The target is TssD, a type VI secretion system tube protein from Prevotellaceae, or possibly one domain of it: MSEIIAMLEISERNFPILAYSMEFSRKTKENCCPCSSTQGGRISLLVPGTPDTFLVEAITNAANKPFKGKLLVSDPASSEMLREILFQDAYLVHYKEECNTSKAVPLQIWITIAARILEIGVALHKNNW

The starting design is a 93-residue minibinder: DRRERRFRMELKILYQWIDYDLHAIAYTERQYAKVARALARSGSPGERRFDRRSLRQYRRQLRELREMLRRTLRLFRKAERRYERYLRRRRRQ

Predicted structure:
């Protein structure tokens, strides 16, 4: 079984990531036809913590400037780039820090990025804000 | 070249993981040494018991981190060999 690897790049800073999730949805009618525009643009990520406090500084900074970056996901057993997710006009909207000193990666940071523009291959998602 | 870019990106991901593992190991080794020194000068039984427990936890953490590093290094070497084969084949065309 291959071990999938991933990293996050924000404004030229690089973070290995332990997990991520991303969701798109549309409302449907009783007949199962879609009846709304697609909702999306949020990426939730688990990042191993280090002495670098960039992420907590980013969410507590009143300046709240948007950033851009990308999420790279690869299967090194097959040399396949499974995902290259580009985000623009993005904001850090959730930060949760957990520490369990009995784990190999004791400091674990959950973040959520909300992006106005999200590009995955040829797929493009835009939010109107 | 699109395909060459993909090889380089894969190596970049693996490098970031190797970098994390190495720094985490170094940090954990420093914390182990700090607690070991504290244990050597500790006067109370309660402090000594807490310090010995901490040392055991750091040893387990180091074992797991070293295993992570070994796996990541294997993947990095494999990815390097695939990239080298790709470059050799491209030169012959």
């Amino acid at each position: 079984m291959s071990e999938i690897i991933a990293m996050l790049e924000i404004s030229e800073r690089n973070f290995p990531i332990l997990a991520y999730s991303m969701e798109f949805s549309r409302k449907t009618k009783e007949n199962c036809c879609p009846c709304s525009s697609t909702q999306g643009g949020r990426i939730s990520l688990l990042v191993p913590g280090t002495p670098d406090t960039f992420l907590v500084e980013a969410i507590t900074n009143a300046a709240n400037k948007p950033f851009k970056g990308k999420l790279l996901v690869s299967d090194p057993a097959s040399s396949e780039m499974l995902r290259e997710i580009l985000f623009q006009d993005a904001y850090l909207v959730h930060y949760k820090e957990e520490c369990n000193t009995s784990k190999a990666v004791p400091l674990q940071i959950w973040i959520t990025i909300a992006a106005r523009i999200l590009e995955i291959g040829v797929a493009l998602h835009k939010n109107n804000w | 070249d699109r395909r060459e870019r993909r090889f380089r990106m894969e190596l970049k991901i693996l490098y970031q993981w190797i970098d994390y593992d190495l720094h985490a190991i170094a940090y954990t080794e420093r914390q182990y040494a700090k607690v070991a020194r504290a244990l050597a000068r500790s006067g109370s039984p309660g402090e000594r018991r807490f310090d010995r427990r901490s040392l055991r936890q750091y040893r387990r953490q180091l074992r797991e981190l070293r295993e992570m590093l070994r796996r990541t290094l294997r993947l990095f070497r494999k990815a390097e060999r695939r990239y080298e084969r790709y470059l050799r084949r491209r030169r012959r065309q």

The site is largely a strand surface, including target I5, M7, P16, L72 and M81, bordered by a small helix around target P76 and by loops bearing T50 and T101 to V105. The binder lays its first helix across the strands, while its second reaches the borders. All structures and binding effects described here are computed, and none has been measured.

## Candidate 1: position 13

The substitution is I to M at position 13, in the binder's first helix. The isoleucine rests against target I5, A6, M7 and L72.

The candidate ranks lower, so the starting sequence remains the working design. Methionine extends to target V73 and S74, but binder K12 loses its salt bridge to target E9 and its contact with M7, and binder M9 leaves target E84. These losses may outweigh the added reach.

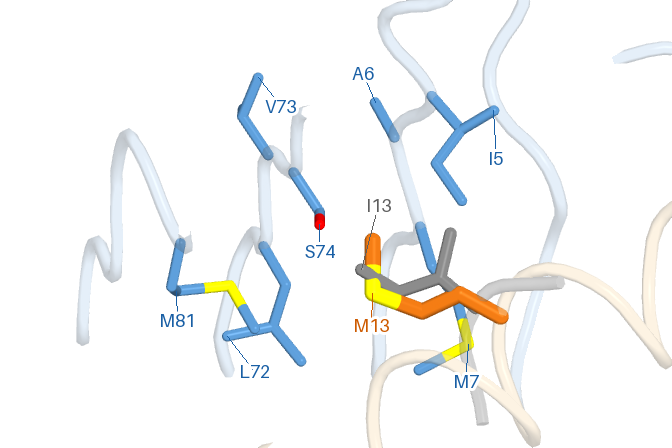
I to M at position 13 near target I5, M7 and L72, with the old side chain gray, the new one orange and target residues blue. Here and below, any dashes link polar atoms that lie close in one sampled model; the text counts only contacts that most of the models share.

## Candidate 2: position 24

A to M at position 24 lengthens a first-helix residue that has no stable contact with the target.

Predicted affinity holds roughly level, and alanine stays. Binder M24 and H23 now meet target T50, while several second-helix contacts disappear, possibly cancelling the gain.

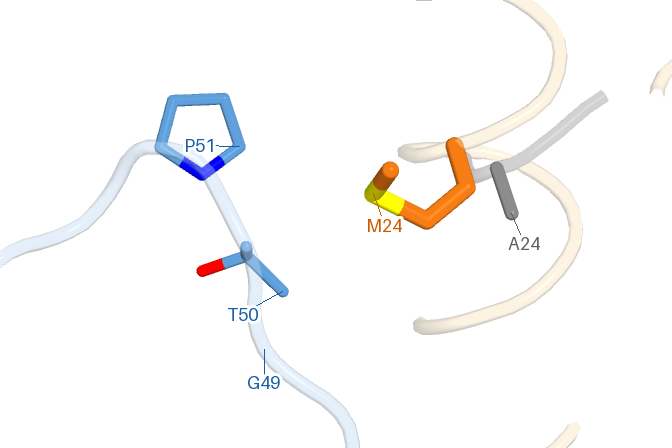
A to M at position 24, beside target G49, T50 and P51.

## Candidate 3: positions 10 and 17

Two first-helix substitutions come together: E to K at position 10 and W to I at position 17. The glutamate hydrogen-bonds to target S74 and S79 and touches P76. The tryptophan hydrogen-bonds to the backbone of target A6 and covers P16, I17 and L18.

The candidate is far less likely to bind, by the model, and is dropped. No reliable bound arrangement emerges. Either the charge reversal or the loss of the large ring could be responsible.

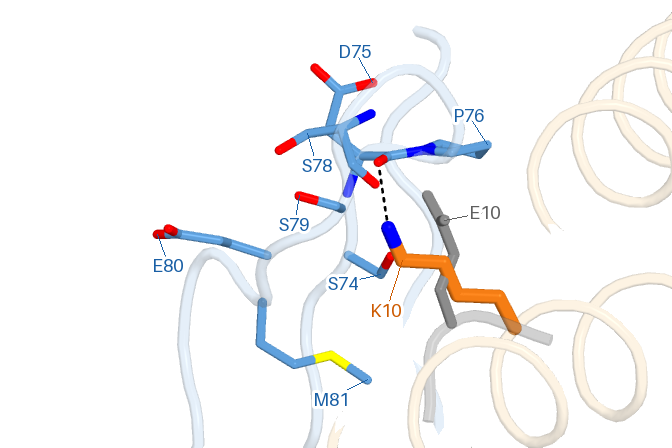
E to K at position 10, with target S74, P76 and S79.

## Candidate 4: position 10

E to I at position 10 replaces the same glutamate, the hydrogen-bond partner of target S74 and S79.

Predicted affinity rises, and this becomes the working design. Isoleucine gives up the hydrogen bonds and lies against target P76 and S79. Partly burying a charge is costly, so a nonpolar side chain may suit this spot better, even though binder R71 loses its salt bridge to target E3.

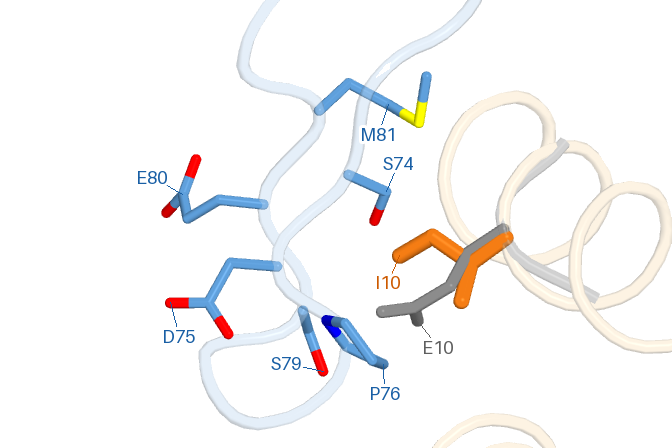
E to I at position 10, with target P76, S79 and M81.

## Candidate 5: positions 6 and 13

This candidate pairs R to M at position 6 with I to M at position 13. The first-helix arginine touches target M81, and the isoleucine contacts target I5, A6, M7, L72 and now M81.

It ranks about the same, and neither substitution is kept. Binder M6 spreads over target S79, E80 and M81, and binder M13 adds V73 and S74. Binder R5 loses its salt bridge to target E84, so gains and losses may balance.

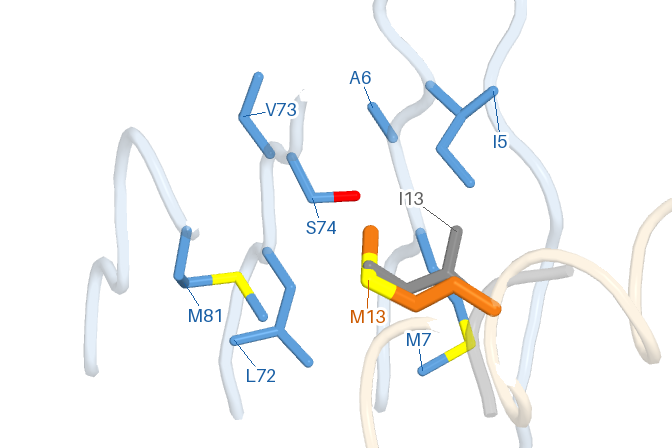
I to M at position 13, among target M7, L72 and S74.

## Candidate 6: position 13

I to M at position 13 is tried alone, now with I10 in the binder. The isoleucine at 13 occupies the patch around target I5, M7, L72 and M81.

The model finds little difference, and isoleucine stays. Methionine again reaches target V73 and S74, while the salt bridges from binder R5 and K12 are lost. Its earlier penalty is absent, suggesting that the effect depends on the surrounding sequence.

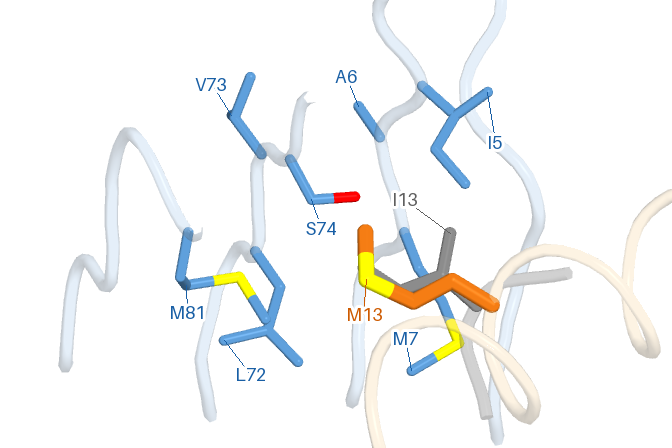
I to M at position 13, with target L72, V73 and M81.

## Candidate 7: position 78

K to Q at position 78 removes a charge from a second-helix residue with no persistent target contact.

The ranking hardly moves, and lysine is retained. Glutamine also stays clear of the target, which probably explains the indifference.

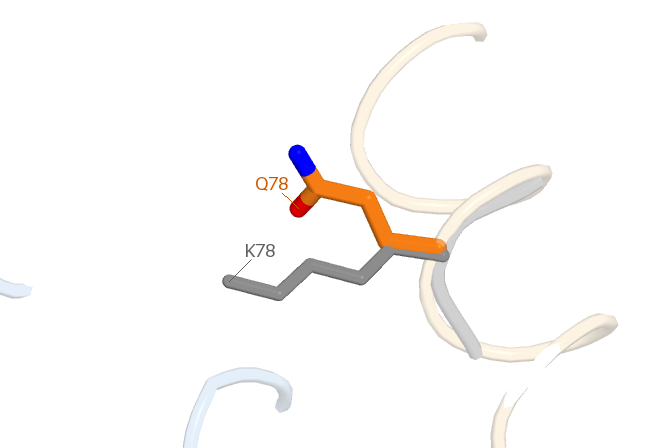
K to Q at position 78, with no target residue near enough to draw.

## Candidate 8: position 13

I to Y at position 13 puts an aromatic ring where isoleucine meets target I5, A6, M7, L72 and M81.

Predicted affinity falls sharply, and the candidate is discarded. The model cannot place the binder with confidence. A rigid ring with a polar tip probably fits poorly in a space that accommodates flexible methionine.

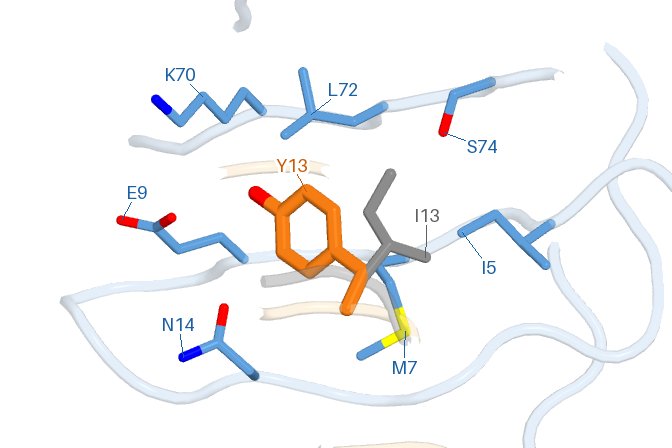
I to Y at position 13, near target I5, M7 and L72.

## Candidate 9: position 20

The substitution is Y to E at position 20. This first-helix tyrosine lies against target P16, P48, T50 and V105.

The candidate is predicted to bind much worse, so tyrosine stays. No dependable complex is found. Glutamate likely fails both by removing a broad ring and by bringing charge to a mostly nonpolar patch.

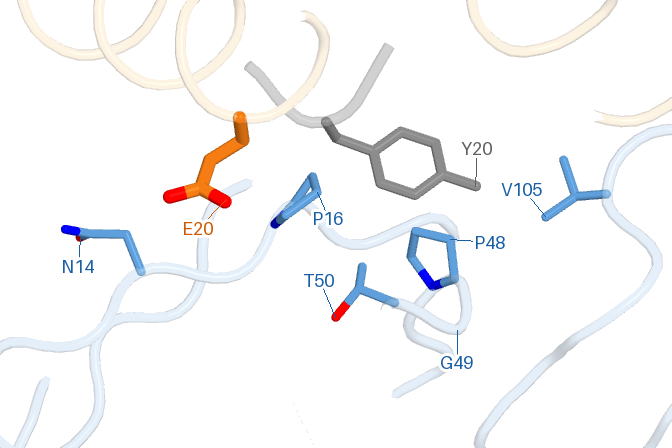
Y to E at position 20, with target P16, P48, T50 and V105.

## Candidate 10: position 13

I to V at position 13 shortens the side chain touching target I5, A6, M7, L72 and M81.

Predicted binding is essentially unchanged, and the working design stands. Valine loses only target M81, which binder I10 picks up. The neighbor may be compensating for the missing carbon.

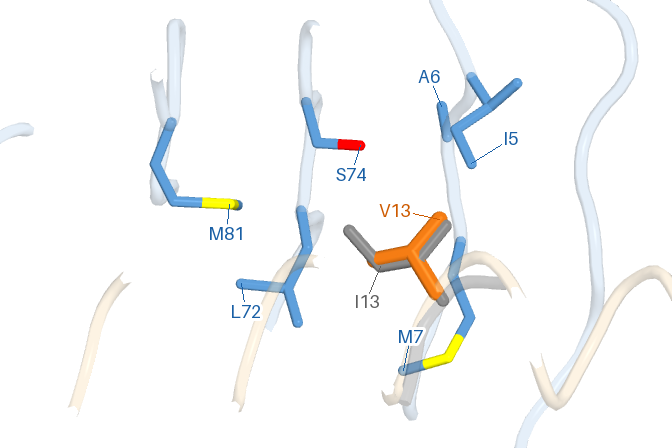
I to V at position 13, among target I5, M7, L72 and M81.

## Candidate 11: positions 31 and 79

Q to K at position 31, in the first helix, accompanies A to T at position 79, in the second. Neither original residue has a lasting target contact.

The pair is expected to enhance affinity, and both substitutions enter the working design. Binder K31 stays off the target and binder T79 only grazes P76. Elsewhere, binder I10 gains target M81 and binder R71 regains its salt bridge to target E3. The direct contacts do not explain the result, and neither substitution can be credited alone.

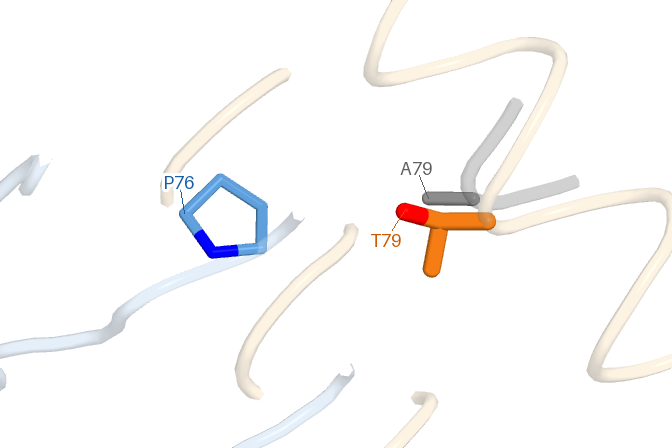
A to T at position 79, near target P76.

## Candidate 12: positions 12 and 71

The substitutions are K to I at position 12 and R to N at position 71. The lysine touches target M7 and pairs with E9, while the second-helix arginine pairs with target E3.

The candidate ranks level with the working design and is not adopted. Isoleucine keeps the M7 contact, and asparagine just brushes E3. Both salt bridges vanish, suggesting they add little, as is common for charge pairs exposed to water.

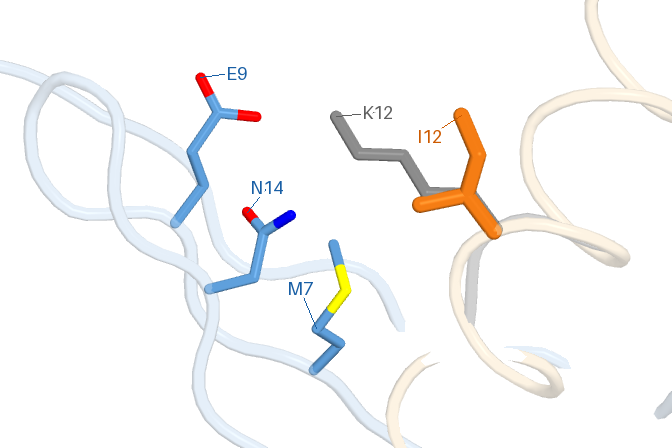
K to I at position 12, with target M7, E9 and N14.

## Candidate 13: position 13

I to M at position 13 returns, in a binder carrying K31 and T79. Isoleucine still contacts target I5, A6, M7, L72 and M81.

There is no clear change in predicted affinity, so isoleucine remains. Methionine adds target V73 and S74, but binder Q16 and W17 lose their hydrogen bonds to the target backbone. Extra reach again seems to come at the neighbors' expense.

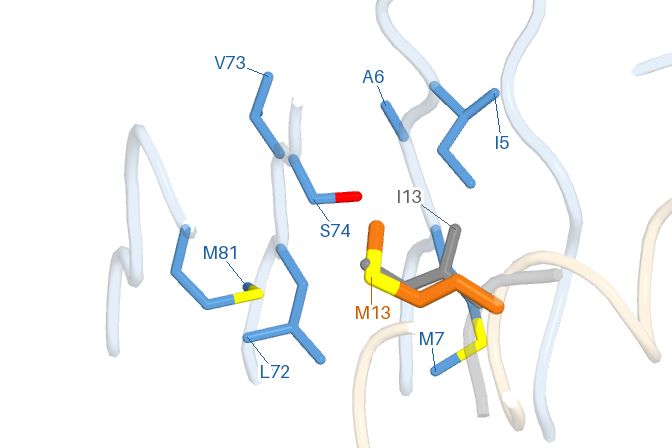
I to M at position 13, beside target A6, V73 and S74.

## Candidate 14: position 20

Y to E at position 20 is also tried in this background, replacing the ring that sits against target P16, P48, T50 and V105.

The candidate ranks far lower and is set aside. Once more the model finds no convincing placement, reinforcing the inference that this patch needs nonpolar cover.

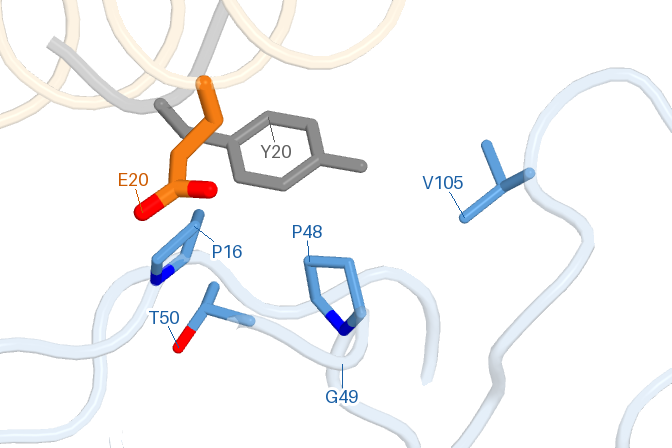
Y to E at position 20, near target P16, P48 and V105.

## Candidate 15: position 16

Q to V at position 16 changes a first-helix glutamine that hydrogen-bonds to the backbone of target N14 and touches N14 and P16.

This candidate is predicted to bind better and becomes the working design. Valine forfeits the hydrogen bond but contacts target M7, N14, F15 and P16. Its compact, nonpolar shape probably extends the hydrophobic surface formed by binder I13, W17 and Y20.

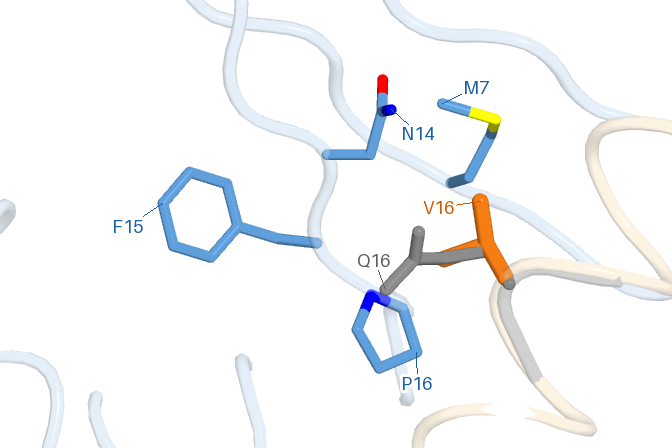
Q to V at position 16, with target M7, N14, F15 and P16.

## Candidate 16: positions 6 and 7

R to M at position 6 is combined with F to Y at position 7. The arginine now hydrogen-bonds to the backbone of target S79 and touches M81, while the phenylalanine skims S79.

The model rates the candidate about equally likely to bind, and neither change is kept. Methionine contacts only S79, and tyrosine remains marginal. This edge of the interface appears tolerant.

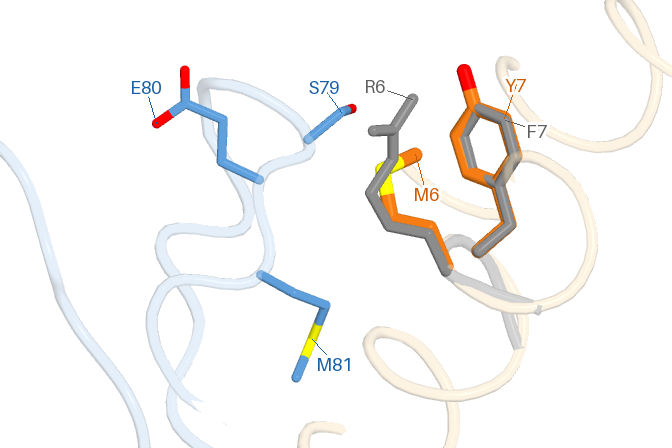
R to M at position 6 and F to Y at position 7, near target S79, E80 and M81.

## Candidate 17: position 17

W to V at position 17 replaces the ring that covers target P16, I17 and L18 and hydrogen-bonds to the backbone of A6.

The substitution is expected to reduce affinity, so tryptophan stays. Valine scarcely reaches P16 and cannot make the hydrogen bond. A similar loss may have contributed when isoleucine occupied this position in candidate 3.

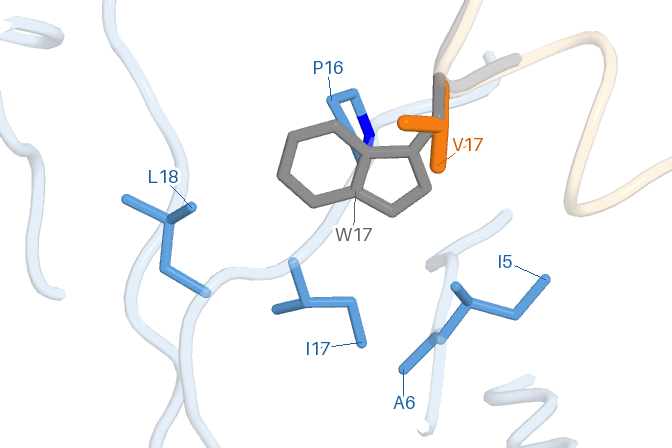
W to V at position 17, with target A6, P16, I17 and L18.

## Candidate 18: position 75

L to Y at position 75 enlarges a second-helix residue resting on target P76.

The candidate ranks much as before, and leucine is kept. Tyrosine adds target A77, while binder Q57 loses a contact with target T101. This border seems to allow a ring without rewarding it.

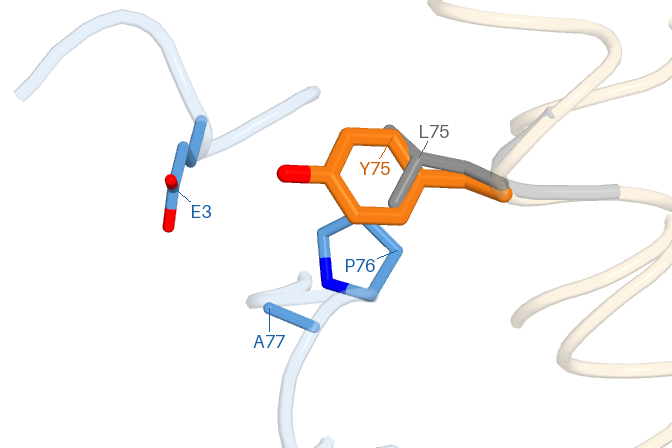
L to Y at position 75, beside target P76 and A77.

## Candidate 19: position 61

Q to N at position 61 shortens a second-helix side chain that hydrogen-bonds to the backbone of target T101 and K103 and touches A104.

Predicted affinity stays about even, and glutamine is retained. Asparagine keeps K103 and A104 but loses T101, while binder Q57 gains a hydrogen bond to the backbone of target S102. The loop appears to accept alternative polar arrangements.

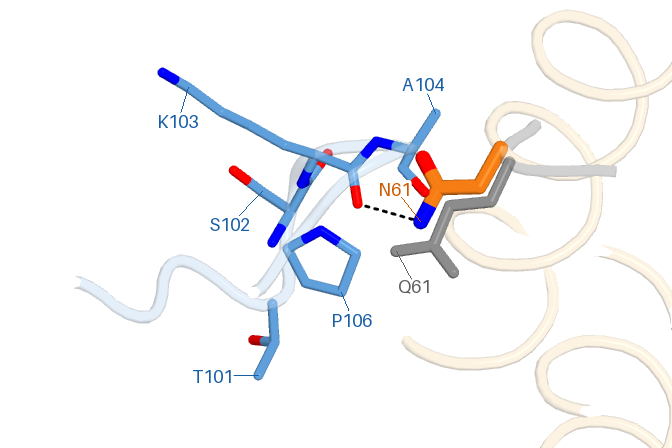
Q to N at position 61, along target T101, S102, K103 and A104.

## The resulting design

The best design is candidate 15, which ranks far higher than the start and has a confidently predicted interface. It carries E to I at position 10, Q to V at position 16, Q to K at position 31 and A to T at position 79.

Its sequence is: DRRERRFRMILKILYVWIDYDLHAIAYTERKYAKVARALARSGSPGERRFDRRSLRQYRRQLRELREMLRRTLRLFRKTERRYERYLRRRRRQ

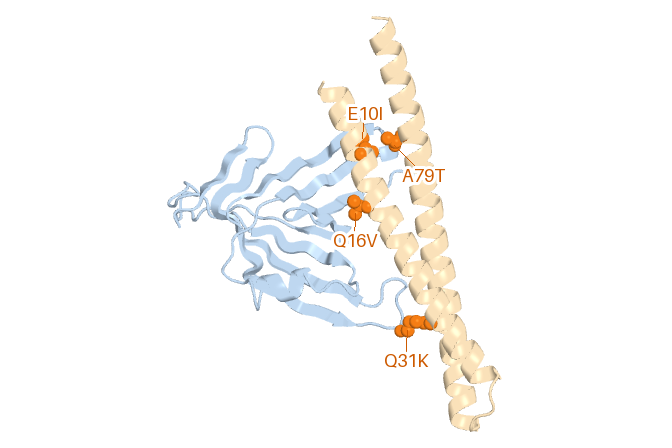
The whole final complex, with the target pale blue, the binder pale orange and side chains that differ from the start as orange spheres.

## What this target wants

The predictions favor a continuous, largely nonpolar face on the binder's first helix. Isoleucine suits position 10, against target P76, S79 and M81, and valine suits position 16, against target M7 and N14 to P16. Both outrank polar residues that made hydrogen bonds. Position 13 needs a modest aliphatic side chain over target I5, M7 and L72: isoleucine or valine serves, and methionine offers no advantage. Large aromatics are favored at 17 and 20, with tryptophan also bonding to the backbone of target A6.

The borders are more forgiving. Either glutamine or asparagine at binder position 61 can bond to the target loop, and the salt bridges from positions 12 and 71 appear dispensable. Binder K31 and T79 are favored as a pair, for reasons that remain unclear.

The predictions argue against tyrosine at 13, a small branched residue at 17 and glutamate at 20. Added contacts alone are a poor guide, since longer side chains often reach more of the target with no gain in predicted affinity.